# Swapping side chains on a minibinder against SarZ

A proline set within a helix marked this site on SarZ, a bacterial HTH-type transcriptional regulator. The first helix of a 65-residue minibinder lay over that proline and its basic neighbours, while the second ran from a charged patch to a largely nonpolar one.

Target sequence: MDDLLKLDKQLCFSVYVLHREIMQQYRTILEEIDLTYPQYITMMALWENDEQTVNQLGAKLFLDNGTLTPLLKRLETKALLTRTRSKEDERVVKVQLTAQGLQLKEKASCVPMQIFEALKLDYADMVQLKALAEKIVHNVGNS

Starting binder: SSLDKIERALKKLKQATKKVFAAAVDKVDDDGDAGEEGEKAVKEAEYETFEVPFLLRFFMLLRNQ

The predicted pose of the binder on its target:
């Protein structure tokens, strides 16, 4: 009985600690290219598919507009992207990379390897961790 | 219940951190040159805005156990 309760806490605590450790590693690495992790994942989404709407980015990043709007304003102030209201619908805001935002991709190219090395996992373990995390997110999201 | 109060407090904290982040960004933008301290304040508010939703989700997972 007590072991079942402890096991649940141990799993959740381990996930919490893992999250904090990964974020700390990203924070250290991304400081060298003047990005925060939320900024970095936003830029990655745009490097993959430019000219997304704010709503499309929010859905992809799991962020609401209350969080995403100031984040995008910050990136626009850094001259990495622009925000433009659609002529067809003023409620739609399109986000487009600047030349500087696109060029930043080159500086960011080393980040995936640096994170991989910082976590001290072999590739097979990394793939398995990602698959388990996605499975949990899928299962909880459909409940 | 005590769990309901904790959940409500975390939701209020989530909204408060978003307001602090938005205000910090607006202050730096209005000042134009807020310096190192202003940039640090924006970064800390930004990271907190992303940590609080994780804590809320984590709490809700524990509660559903």

Nothing here was measured: the structures were predicted, and every binding outcome was inferred from them. At each step, a script applied one or more swaps to the incumbent, the best design so far.

## 1. Y47R

Y47R, in the binder's second helix, was predicted to impair binding. The tyrosine had rested against target R27 and T36 and hydrogen-bonded to the backbone of Y37. Replacing its ring with a positive charge near R27 may have been unfavorable in this background, but the variant could not be placed reliably. The starting design stayed.

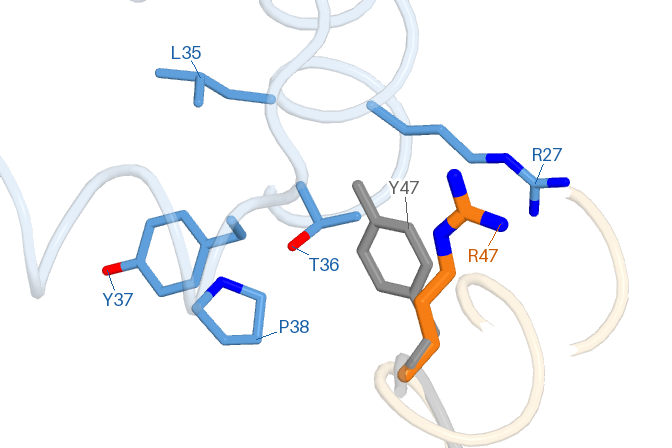
Y47R near target R27, T36 and Y37, with the old side chain gray, the new one orange and target residues blue. These views use one predicted model apiece and draw its polar contacts as dashes; a bond that most other predictions lack is treated as absent in the text.

## 2. K14H, F21Y, F58L

With K14H and F21Y in the first helix and F58L in the second, predicted affinity was higher, and all three were kept. Binder Y21 preserved the ring's packing against target P70 and L71 and added a hydrogen bond to the L71 backbone. Binder L58 still met target C12 and Y16 and also reached V15, while H14 only grazed target D64 and T67. The added hydroxyl or the leucine's fit could have helped, but neither was tested alone.

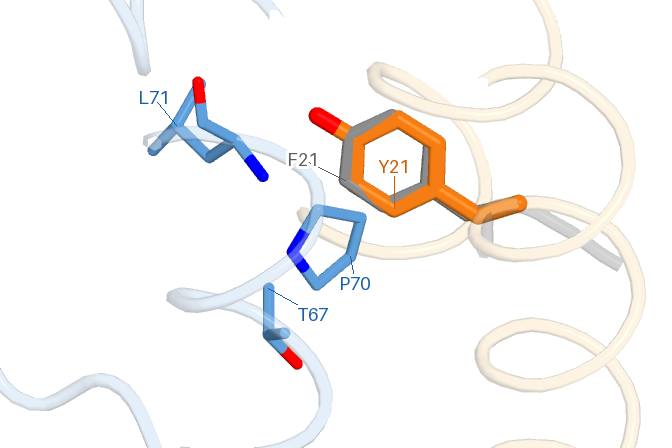
F21Y beside target T67, P70 and L71.

## 3. A22R, E46V, F54S

Together, A22R, E46V and F54S were expected to reduce affinity sharply and were discarded. No dependable pose emerged. Binder E46 had hydrogen-bonded to target T36 and Q39, which a valine side chain cannot do, and F54 had covered target V15, Y16 and H19, too broad a surface for serine. Binder A22 had only brushed target P70. Any of the swaps could have contributed.

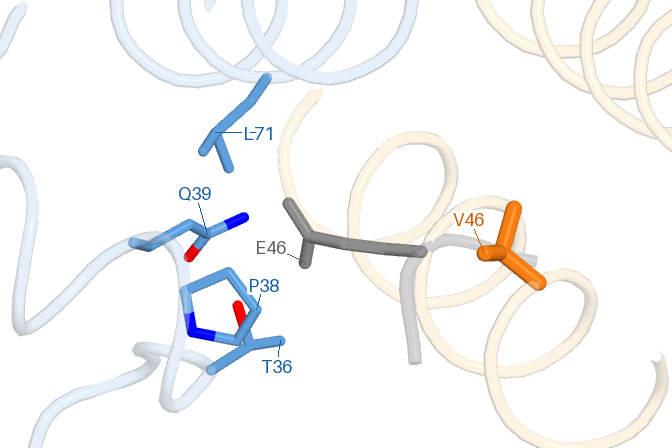
E46V laid onto the earlier design's pose, with target T36, P38, Q39 and L71.

## 4. E51L

The second-helix swap E51L underperformed in silico and was dropped. Glutamate had both leaned on target H19 and hydrogen-bonded to it, whereas leucine hardly reached it. This histidine seemed to favor a partner offering polar bonding as well as packing.

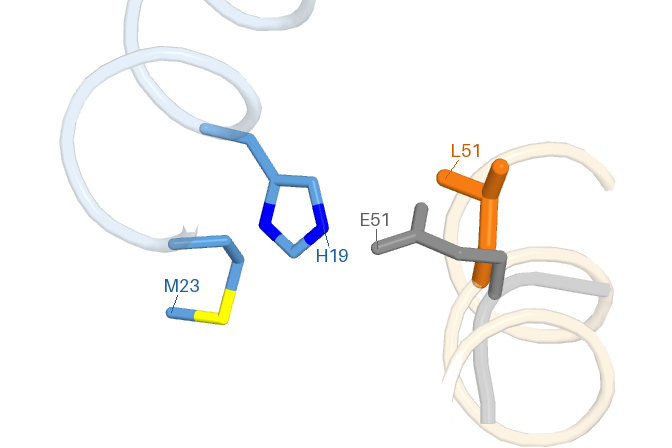
E51L beside target H19 and M23.

## 5. K18M

K18M, in the first helix, was predicted to boost binding and entered the incumbent. Methionine kept the lysine's contact with target G66 but gave up its salt bridge to D64. The contacts did not explain the gain, although exposed salt bridges often contribute little because water competes for both charges.

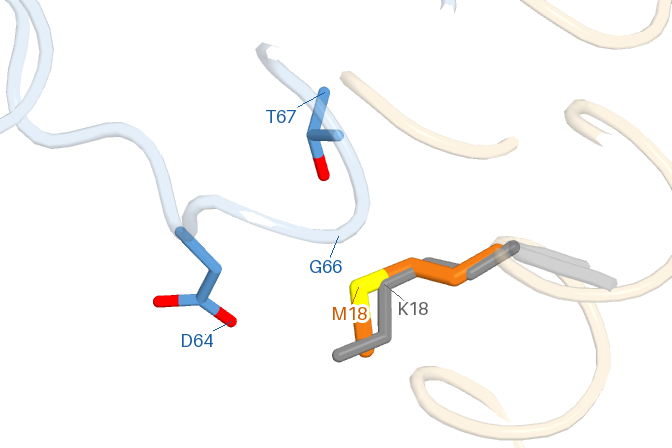
K18M beside target D64, G66 and T67.

## 6. E51L

When E51L was applied to the new incumbent, predicted affinity was again lower, so glutamate stayed. The hydrogen bond and close packing with target H19 disappeared as before. Binder F50 picked up target M23 while binder Y47 lost target P38, an exchange that apparently did not compensate.

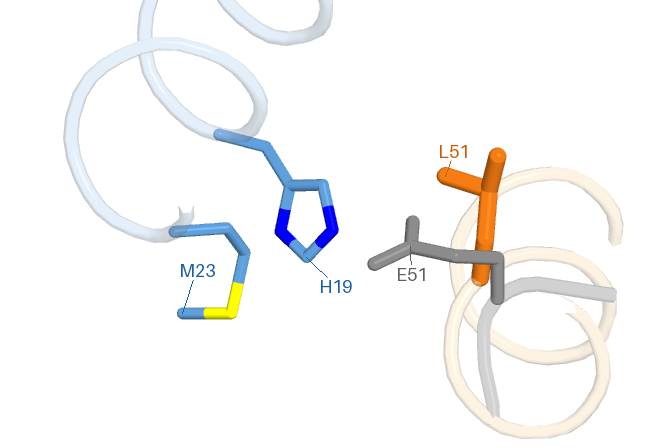
E51L with target H19 and M23.

## 7. Y47F, E51D, L61D

The second-helix trio Y47F, E51D and L61D was predicted to diminish binding greatly and was set aside. Its placement was uncertain, leaving only the old contacts as a guide. Phenylalanine lacked the hydroxyl for bonding to the backbone of target Y37, and the shorter aspartate at 51 may have fallen short of target H19. Binder D61 put a charge where leucine had skimmed nonpolar target I136 and V140.

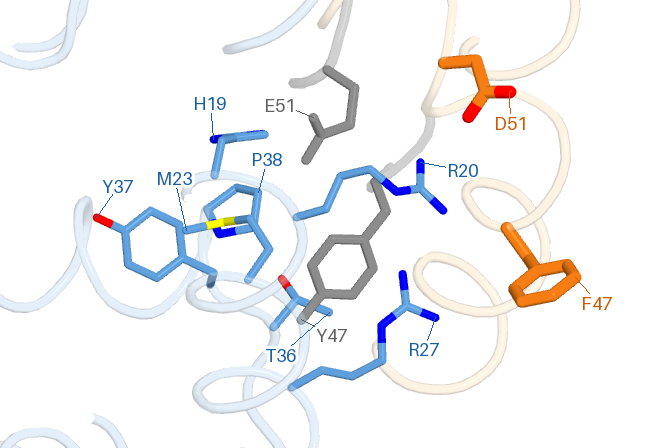
Y47F and E51D laid onto the earlier design's pose, near target H19, R27, T36 and Y37.

## 8. H14F, E39D, L58F

Combining H14F, E39D and L58F gave much lower predicted affinity, and the incumbent stood. Binder F14 lay against target D64, where histidine had by now formed a hydrogen bond. Binder D39, in the second helix, retained the salt bridge to target R74 but sat near the like charge of D34. Binder F58 lost target Y16, and F50 lost target I41. Several modest costs may have added up.

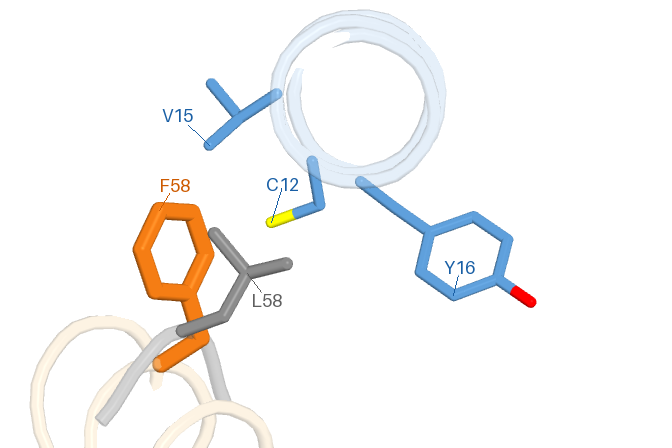
L58F beside target C12, V15 and Y16.

## 9. D26E, E51H, L62A

A variant carrying D26E, E51H and L62A underperformed in silico and was not kept. Binder E26 preserved the first helix's salt bridge to target K73. Binder H51 still hydrogen-bonded to target H19 but no longer packed against it. Near the binder's end, A62 surrendered most of leucine's contact with target D8 and C12, and elsewhere Y47 slipped off target P38. Since those polar links survived, lost packing was the likelier cause.

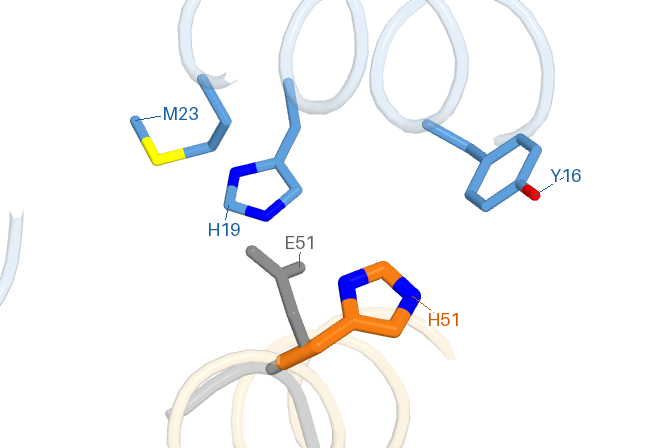
E51H beside target Y16, H19 and M23.

## 10. H14R, M18R, L55K

H14R, M18R and L55K were jointly expected to reduce affinity, so none was retained. Both arginines formed salt bridges with target D64. However, binder K55 abandoned leucine's place against target Y16, and L58 lost target V15. Charge pairing at one end of the interface apparently could not offset thinner nonpolar contact at the other.

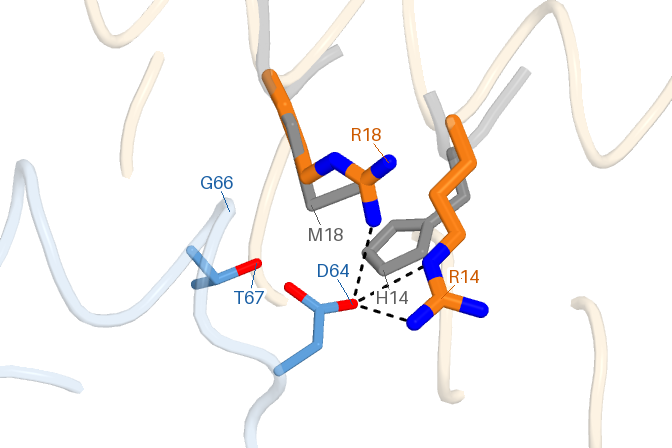
M18R and H14R beside target D64, G66 and T67.

## 11. E39D, Y47R

Pairing E39D with Y47R left predicted affinity about the same, and the incumbent remained. Binder D39 kept the bridge to target R74 while approaching D34. Binder R47 lost the tyrosine's packing and backbone bond and lay near positively charged target R27. Binder E44 also lost its bridge to R27, and E46 its packing against target Q39 and L71. The contacts did not explain why this cost so little.

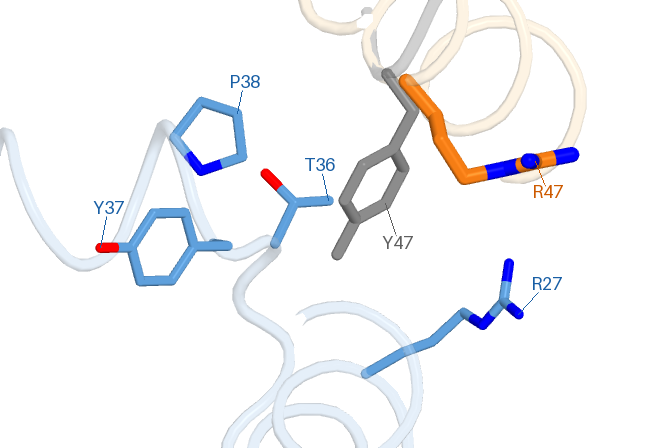
Y47R beside target R27, T36, Y37 and P38.

## 12. D29L, Y47R, P53M

D29L, Y47R and P53M were predicted to improve binding, and all were carried forward. Binder P53 had made no steady contact, whereas methionine reached target L63. Removing a proline may also have steadied the second helix by restoring a backbone hydrogen-bond donor. Nearby, binder R57 bonded to the backbone of target F62, and both M18 and F50 gained target T67.

There were losses too. Binder L29 exchanged a salt bridge to target K73 and a hydrogen bond to T77 for packing against T77, and R47 again faced target R27. Binder H14 lost its bond to target D64, Y21 its packing against L71, and K43 its packing against T36. P53M was a plausible source of the gain, but no variant isolated it.

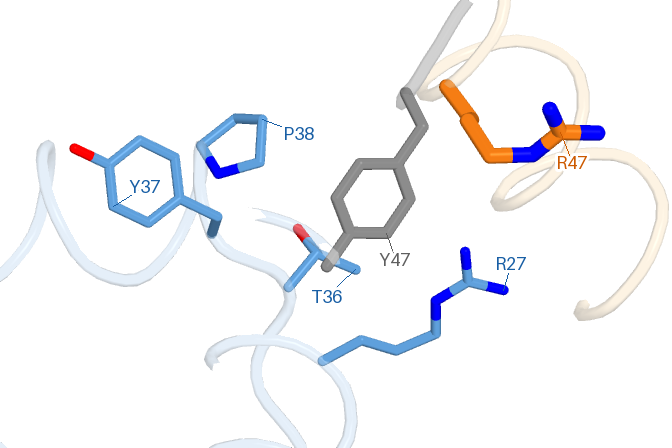
Y47R with target R27, T36, Y37 and P38.

## 13. D26H, L29R, R57G

Predicted affinity was far lower with D26H, L29R and R57G, which were rejected. The variant had no trustworthy pose. Histidine removed the negative charge paired with target K73, and arginine at 29, where leucine had met target T77, probably brought positive charge near that same lysine. Glycine removed the side chain that had engaged target F62 and may have loosened the second helix.

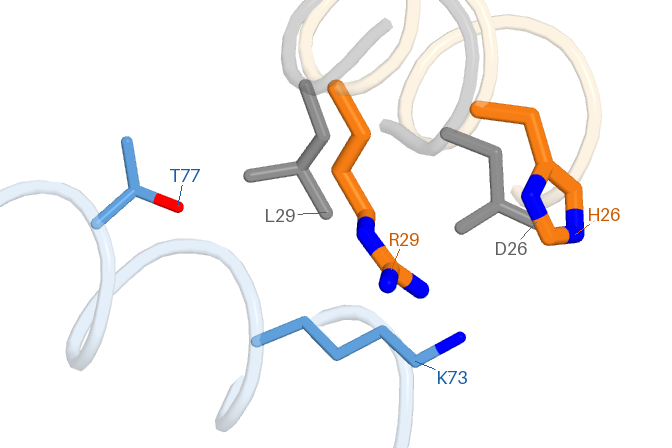
D26H and L29R laid onto the earlier design's pose, with target K73 and T77.

## 14. H14Q, L29S, F54N

The set H14Q, L29S and F54N was predicted to diminish binding and went no further. Binder Q14 made no lasting contact, and S29 hydrogen-bonded to target T77. Binder N54 bonded to target H19 but gave up the ring's packing across V15, Y16 and H19, while neighbouring L55 also lost Y16. The new hydrogen bonds seemed a poor substitute for buried nonpolar surface.

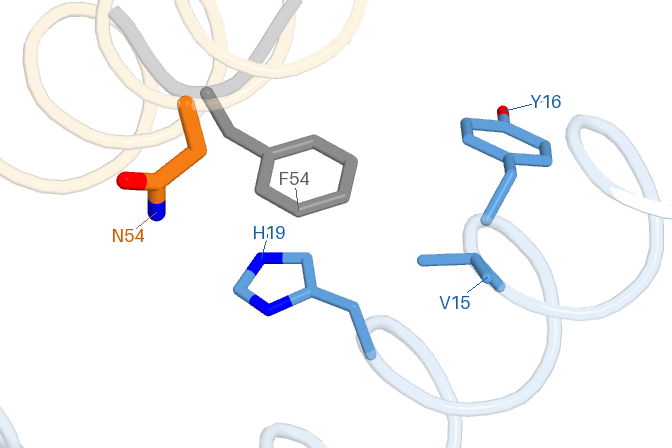
F54N beside target V15, Y16 and H19.

## 15. M18A

On its own, M18A made no appreciable difference in silico and was not adopted. Alanine scarcely reached target G66 and T67, against which methionine had rested. In return, binder H14 hydrogen-bonded to target D64 and T67, and A22 settled onto target P70. These gains may have balanced the loss.

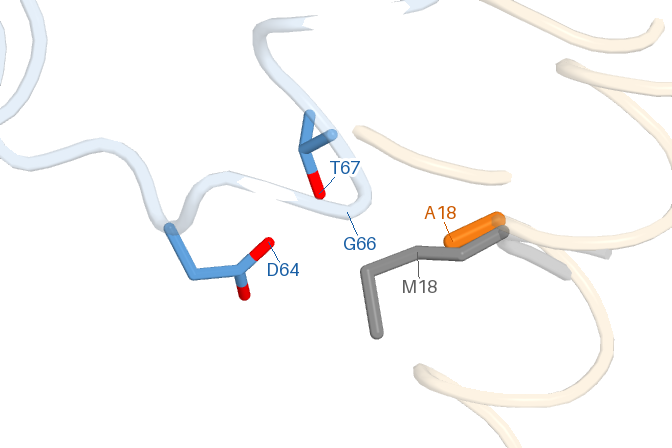
M18A beside target D64, G66 and T67.

## 16. M18T, Y21M, F54Y

With M18T, Y21M and F54Y, the design underperformed badly in silico, leaving the incumbent in place. Binder T18 kept target G66 and T67, and M21 lay against target T67 and P70. Binder Y54 exchanged packing against target V15 for a bond to its backbone. Despite gains at binder H14, A22 and K43, E46 lost its packing against target T36 and P38. The extra hydroxyl at 54 or the missing ring at 21 may have shifted the fit, but the contacts did not account for so large a drop.

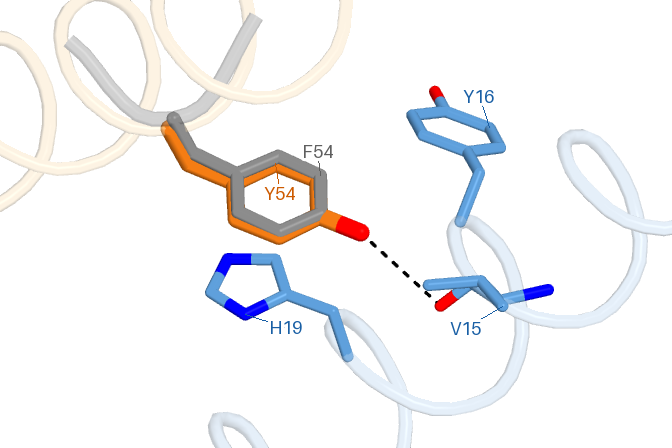
F54Y beside target V15, Y16 and H19.

## 17. Y21F, E46M, F50K

Y21F, E46M and F50K were predicted to impair binding severely and were left behind. The binding geometry could not be established. Methionine was ill suited to replace the hydrogen bond from binder E46 to target T36, and lysine put a charge where F50 had nestled among target P38, L63 and T67. Those swaps seemed likelier causes than Y21F, which restored a starting residue.

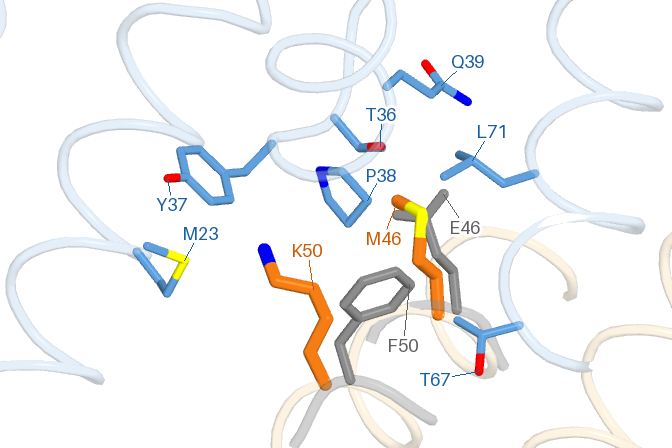
E46M and F50K laid onto the earlier design's pose, near target T36, P38, Q39 and T67.

## 18. M18A, E39D

M18A combined with E39D was expected to enhance affinity, and both were kept. In this incumbent, binder E39 had sat near target D34 without bridging to R74. Aspartate restored that bridge, though it stayed close to D34. Binder A18 again made little contact, H14 bonded to target D64 and T67, and Y21 regained target L71. Because M18A alone had been neutral, the gain pointed to E39D, possibly in cooperation with the alanine.

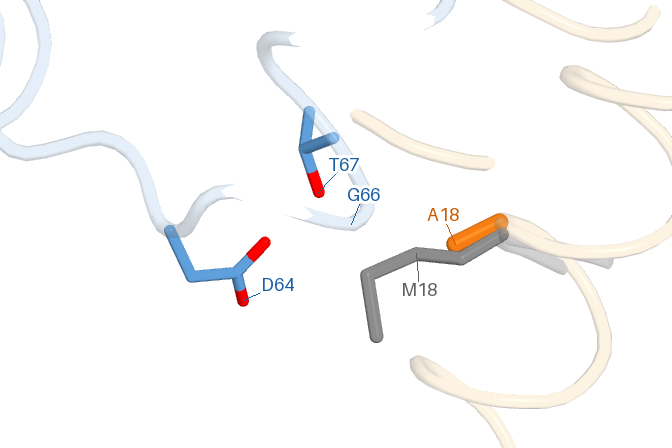
M18A with target D64, G66 and T67.

## The resulting design

The design from step 18 was the best overall. It carried K14H, K18A, F21Y, D29L, E39D, Y47R, P53M and F58L, with a confidently modelled interface and far higher predicted affinity than the start.

Final binder: SSLDKIERALKKLHQATAKVYAAAVDKVLDDGDAGEEGDKAVKEAERETFEVMFLLRLFMLLRNQ

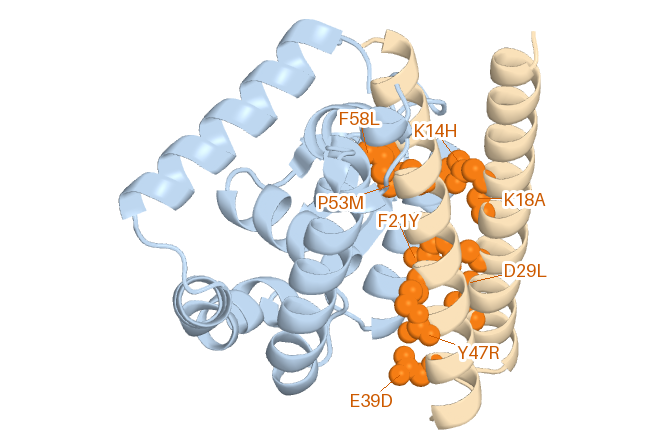
The final complex, with the target pale blue, the binder pale orange and side chains that differ from the start as orange spheres.

## What SarZ wanted from a binder

The predictions favored a nonpolar stripe along the binder's second helix. Phenylalanine at 50 and methionine at 53 met target L63, while phenylalanine at 54 and leucines at 55, 58 and 62 covered the target helix bearing C12, V15 and Y16. On the first helix, an aromatic ring at 21 and valine at 25 covered target P70.

Around this core, the favored polar partners were glutamate at 46 for target T36, glutamate at 51 near H19, histidine at 14 for D64 and T67, and arginine at 57 for the F62 backbone. Aspartates at 26 and 39 paired with target K73 and R74. Most of these preferences rested on grouped swaps or modelled contacts. Position 51 was tested alone, although its H19 contact was absent from the final model. Position 18 needed no charge, and swaps at 39 and 47 fared differently according to their company.

The predictions argued against leucine at 51 and against combinations that put charged or polar groups into the nonpolar stripe, trimmed its side chains, made 46 nonpolar, or brought positive charge toward target K73.